Side-chain edits in a minibinder against an FeS-binding protein

Our target was an FeS-binding protein from Chloroflexota.

Target sequence: MSFLYGGPMSTHQLVRLTYPSNLLRVPVINQLIKEFDITVNILRAQIDAQNGWIDIELSGNMHIVEEAIQWLQNQGVKVEFIKE

Starting binder sequence: SEEARKKKEEIMERIRKIKEEYGEENPLLAQLADVMLEKLENMPDEEAAGEHGEQFLEVLESIVNN

In silico complex, binder last:
Amino acid sequence: MSFLYGGPMSTHQLVRLTYPSNLLRVPVINQLIKEFDITVNILRAQIDAQNGWIDIELSGNMHIVEEAIQWLQNQGVKVEFIKE
Amino acid sequence: SEEARKKKEEIMERIRKIKEEYGEENPLLAQLADVMLEKLENMPDEEAAGEHGEQFLEVLESIVNN
């Protein structure tokens, strides 16, 4: 759905987001989706006593995806680039 | 299709029940459930009833079962 025109600027970026405890109650994913014109696909998640991580796929315009990743990092979320 | 629409509704209701049962003690799970419900609601019925909806349930269940 997010891939209507398939331009060379489009990307699919797989990332693991690791949340510090102070962000567990912040609606980071919801904010991400509202602030950026991208598609977010939630793939996997694991929540431990001290930490939570979520694997997501970010799809859309390459520059917008990059801005979204920068925004996540600025929120304090650890972002790791992963492979399927 | 009517089958897909009913399946989508069933998946969404299951997600709502997981959020209701675990969401207070697990705020990240509550956030994910809300995002999933919004995405499913805005998704074509056949897509929501297919692997996307089933994957969302699988993710949430893995969190609450581990």

Nothing here rests on measurement, as every structure and every effect on binding is a computed prediction.

We begin with N66->L, at the very end of the binder, where the asparagine only grazed the target's Q46. With this edit present, the binder's hold on the target was predicted to loosen, and the starting design stood. The variant could not be placed on the target with any confidence, so we have no contacts to interpret. Possibly an exposed chain end was a poor home for a greasy side chain.

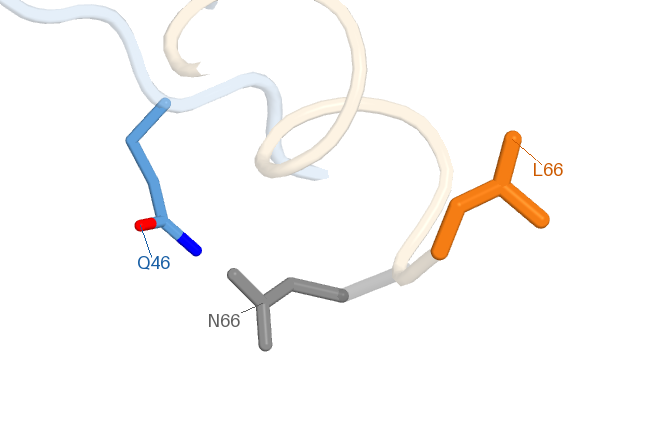
N66->L near target Q46, with the variant laid onto the earlier design's pose, the old side chain in gray, the new one in orange and the target in blue. In every panel, a dashed line is a polar contact in that particular model; the text follows the consensus of the predictions, so the two can differ.

The next design tried M36->F in the binder's second helix, where methionine rested against the target's I42. The prediction was that it bound about as well as before, so methionine stayed. Phenylalanine met the same I42, while binder V59 lost touch with target R44. Either hydrophobic side chain seemed able to cover this spot, and the ring offered no evident advantage.

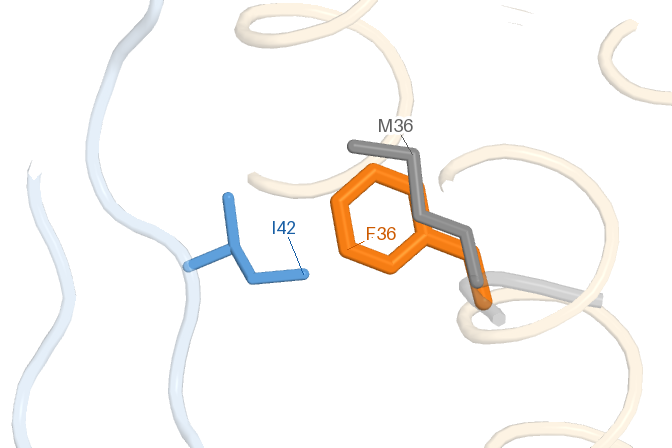
M36->F beside the target's I42.

Now consider N26->L, in the loop leading into the second helix, where asparagine made only glancing contact with the target's I47. Carrying this edit, the binder was greatly improved in predicted binding, and it became the best design so far. Leucine settled against target I47 and D48. The likely reason was that a nonpolar side chain could shield the isoleucine on that strand from water, without the cost of burying a polar amide.

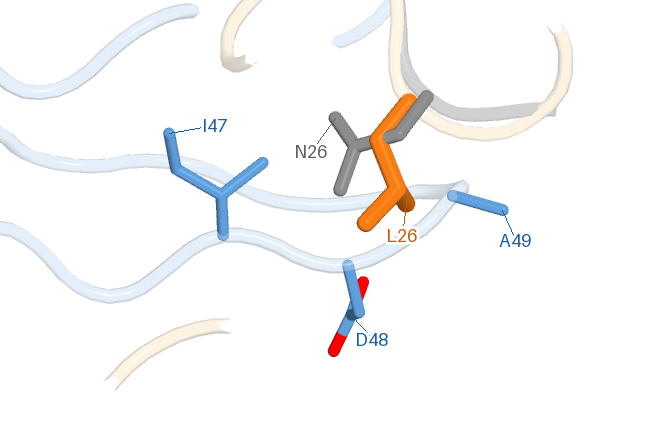
N26->L with the target's I47, D48 and A49.

On that background came V59->W, in the binder's fourth helix, where valine leaned on the target's R44. The computed outcome was a large loss of binding, and the edit was dropped. Tryptophan reached target I42 and L43 instead, but binder V35, M36 and I63 lost their respective contacts with target I33, I42 and A45. The bulky ring probably propped the surfaces apart, at a cost to both binding helices.

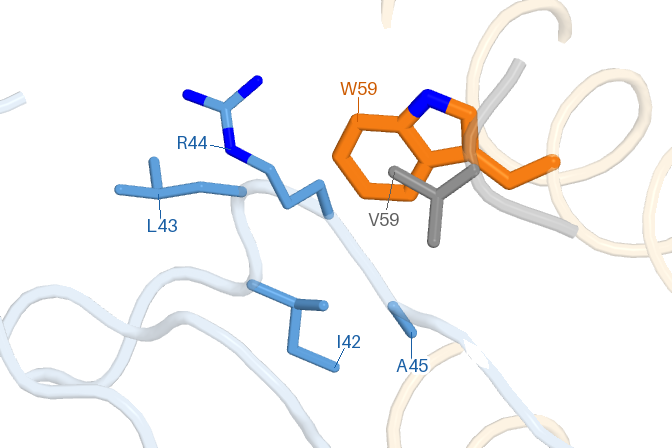
V59->W along the target's I42, L43, R44 and A45.

Back at the binder's tail, N66->D replaced an asparagine that had no lasting contact with the target in the best design so far. With aspartate there, the binder's grip was expected to stay much the same, and the edit was not kept. Aspartate found no steady partner either. Taken with the earlier leucine, this suggested a position that faced water and was comfortable being polar, charged or not.

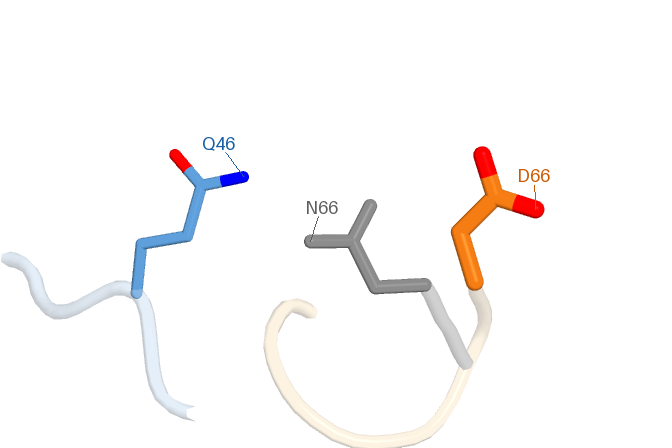
N66->D near the target's Q46.

The edit L28->V came near the start of the binder's second helix, where leucine nestled among the target's Y19, I47 and G52. This design was modelled as binding worse, so leucine remained. Valine still touched target Y19 and I47, but traded G52 for L24. Being a carbon shorter and branched close to the backbone, it presumably filled this hydrophobic hollow less well.

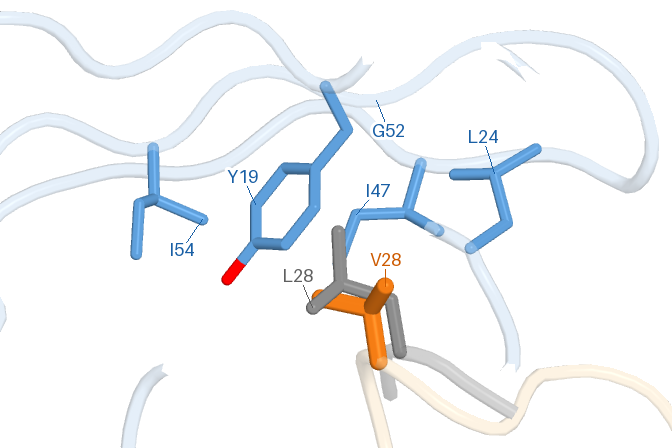
L28->V among the target's Y19, L24, I47, G52 and I54.

Then L26->H changed the binder's loop leucine, which lay against the target's I47 and D48. Relative to the best design so far, the histidine variant was severely impaired in predicted binding, and it was set aside. Histidine kept the contact with D48 and lost the one with I47. So both polar residues seen here, asparagine and histidine, fared far worse than leucine, which pointed to hydrophobic packing on target I47 as the thing that mattered.

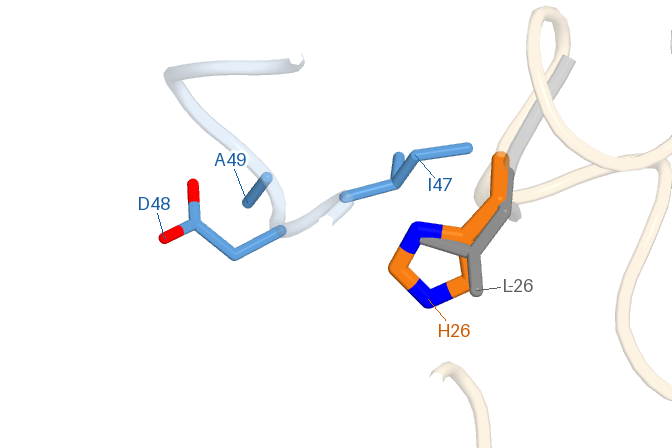
L26->H with the target's I47, D48 and A49.

A little further along, in the second helix, L29->V shortened a binder leucine that just brushed the target's I47. The result was a predicted loss of binding, and leucine was retained. Valine actually made fuller contact with I47, so the contacts did not explain the result. One possibility is that valine, which sits less happily in helices than leucine, unsettled the binder itself.

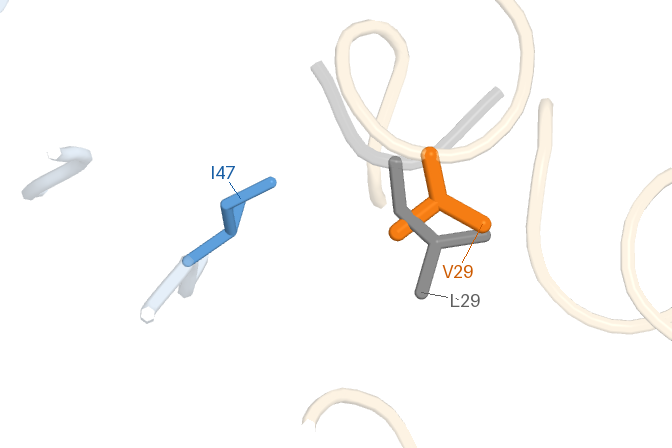
L29->V next to the target's I47.

In the same helix, Q31->W replaced a glutamine that hydrogen-bonded to the backbone of the target's V26, V28 and I29 and lay against its P27 and I29. With tryptophan in place, the modelled hold was about the same, and glutamine stayed. The ring gave up those hydrogen bonds and spread over target R25, V26 and P27. Elsewhere, binder Q55 gained a hydrogen bond to the backbone of target I42, and binder V35 parted from target I29. The gains apparently offset the losses.

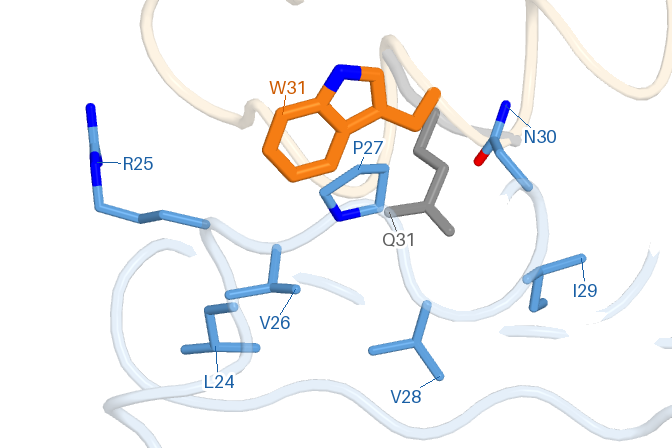
Q31->W beside the target's stretch from L24 to N30.

Over in the fourth helix, I63->K put a charge where the binder's isoleucine had covered the target's A45 and I47. By prediction, the edit made the binder bind worse, and it went no further. Lysine touched target A45, Q46 and I47 and hydrogen-bonded to the A45 backbone. New hydrogen bonds also joined the backbone of binder E24 to target R25, and binder Q55 to the backbone of target L43. Binder L29 met target I47, while binder V35 left target I33. Despite all those additions, holding a charge against a nonpolar patch may have cost more than they repaid.

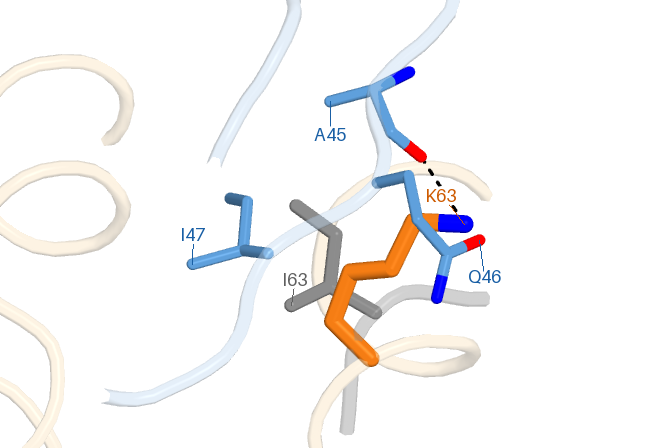
I63->K with the target's A45, Q46 and I47.

One helical turn back, V59->Q exchanged the binder valine resting on target R44 for a longer, polar side chain. With glutamine, the binder fell far behind the best design so far in computed binding, and valine was kept. Glutamine hydrogen-bonded to the backbone of target I42, but binder V35 and M36 came away from target I33 and I42. Tryptophan had broken those same contacts, so the common problem was probably size.

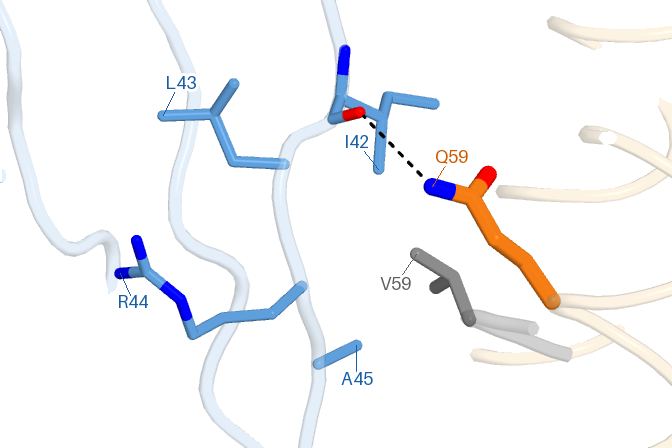
V59->Q along the target's I42, L43, R44 and A45.

Next, K39->N altered a lysine in the binder's second helix that hydrogen-bonded to the backbone of the target's V40. The predicted outcome was a gain in binding, making this the best design so far. Asparagine preserved the bond to V40, and binder Q55 now hydrogen-bonded to the backbone of target I42 and touched target L43. A shorter, neutral side chain may have satisfied the same strand while giving up less flexibility and less contact with water.

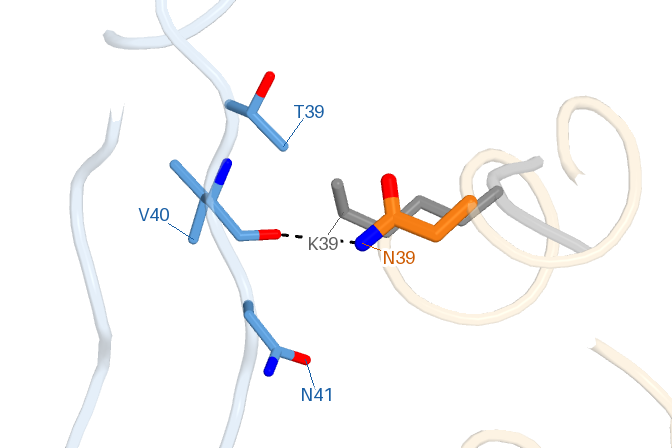
K39->N with the target's T39, V40 and N41.

With L26 and N39 in the binder, F56->T removed a fourth-helix ring that only skimmed the target's N41 and I42. Once threonine was present, the hold was predicted to tighten, and this edit too was carried forward. Threonine made no stable contact with the target, binder Q55 lost its contacts with target I42 and L43, and binder L28 lost target G52. The contacts therefore did not account for the gain, though removing a bulky ring might have eased crowding.

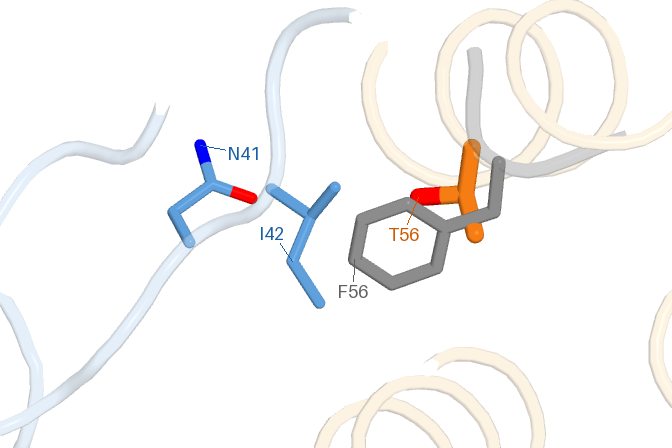
F56->T near the target's N41 and I42.

In the binder's third helix, E47->N took the charge off a position with no persistent target contact. The design was computed to bind essentially no differently, so glutamate remained. Asparagine did not engage the target either, and the position was most likely too peripheral to matter.

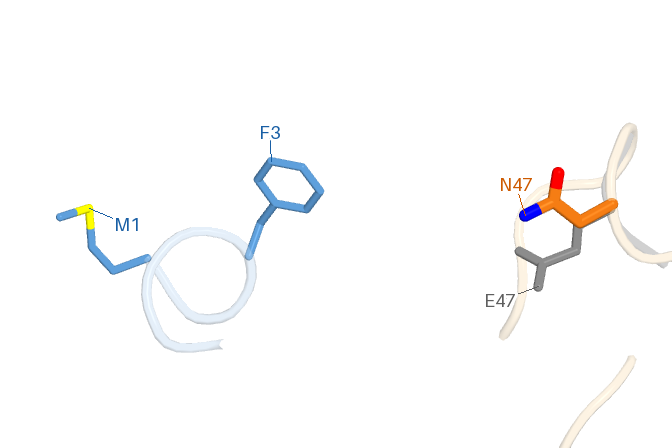
E47->N with the target's M1 and F3.

The edit L28->I swapped the second-helix leucine, at this point touching the target's Y19 and I47, for its isomer. Carrying isoleucine, the binder was weaker in predicted binding than the best design so far, and the edit was discarded. Isoleucine had the same partners, so the contacts alone gave no explanation. Like valine, though, it branches next to the backbone, which may have suited both the hollow and the helix less well.

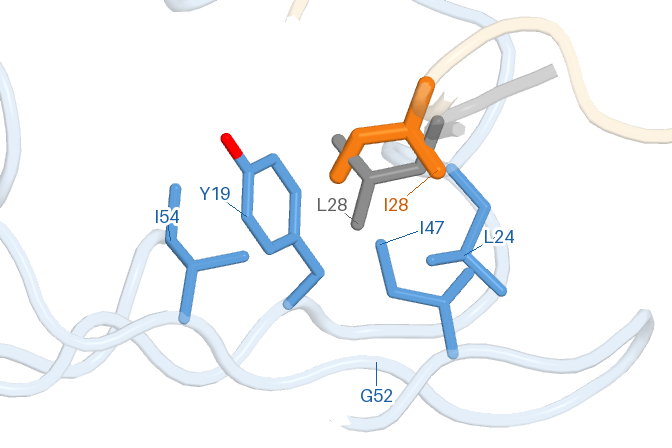
L28->I among the target's Y19, L24, I47, G52 and I54.

At the same binder position, L28->S put a small polar residue in place of the leucine lying on target Y19 and I47. The outcome was a large predicted loss of binding, and leucine again stayed. No reliable bound arrangement emerged for this design. Valine and isoleucine had at least offered a hydrophobic surface, whereas serine presumably left the hollow unfilled.

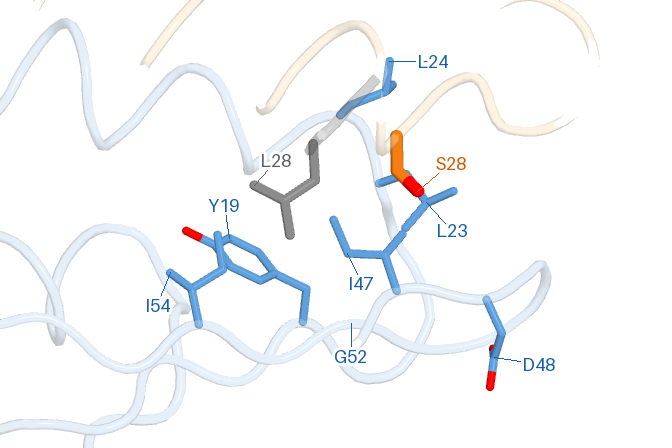
L28->S with target residues including Y19, L24, I47 and I54.

The best design overall thus carried N26->L, K39->N and F56->T. It was predicted to bind far better than the start, and its interface was modelled with confidence.

Final binder sequence: SEEARKKKEEIMERIRKIKEEYGEELPLLAQLADVMLENLENMPDEEAAGEHGEQTLEVLESIVNN

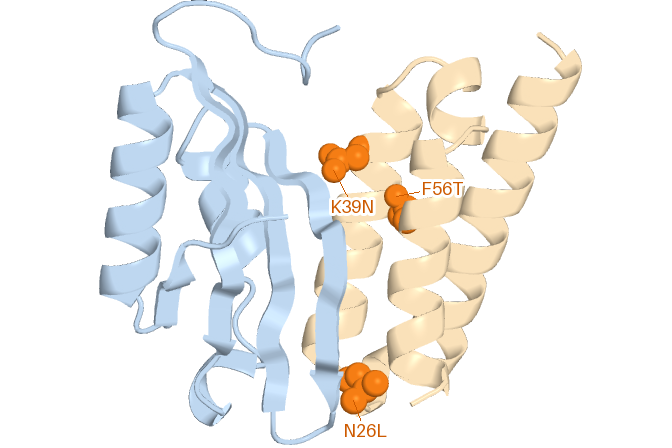
The whole final complex, with the target in pale blue, the binder in pale orange and the side chains that differ from the start as orange spheres.

So what did this target want from a binder? Above all, the predictions favored hydrophobic cover around the target's I47 and Y19, supplied by leucines at binder positions 26 and 28 and isoleucine at 63. Binder L32, V35 and M36 continued that surface over target I42; of these only M36 was varied, and phenylalanine served about equally. Binder Q31 and N39 provided hydrogen bonds to the target's backbone, with tryptophan a comparable alternative at 31 and asparagine preferred to lysine at 39. In the fourth helix, the predictions favored compact residues, threonine at 56 and valine at 59.

They argued against polar replacements at binder positions 26 and 28, lysine at 63, longer side chains at 59, early-branching ones at 28 and 29, and leucine at the tail. Nor did they reward a new contact for its own sake, since several designs gained one and still lost predicted binding.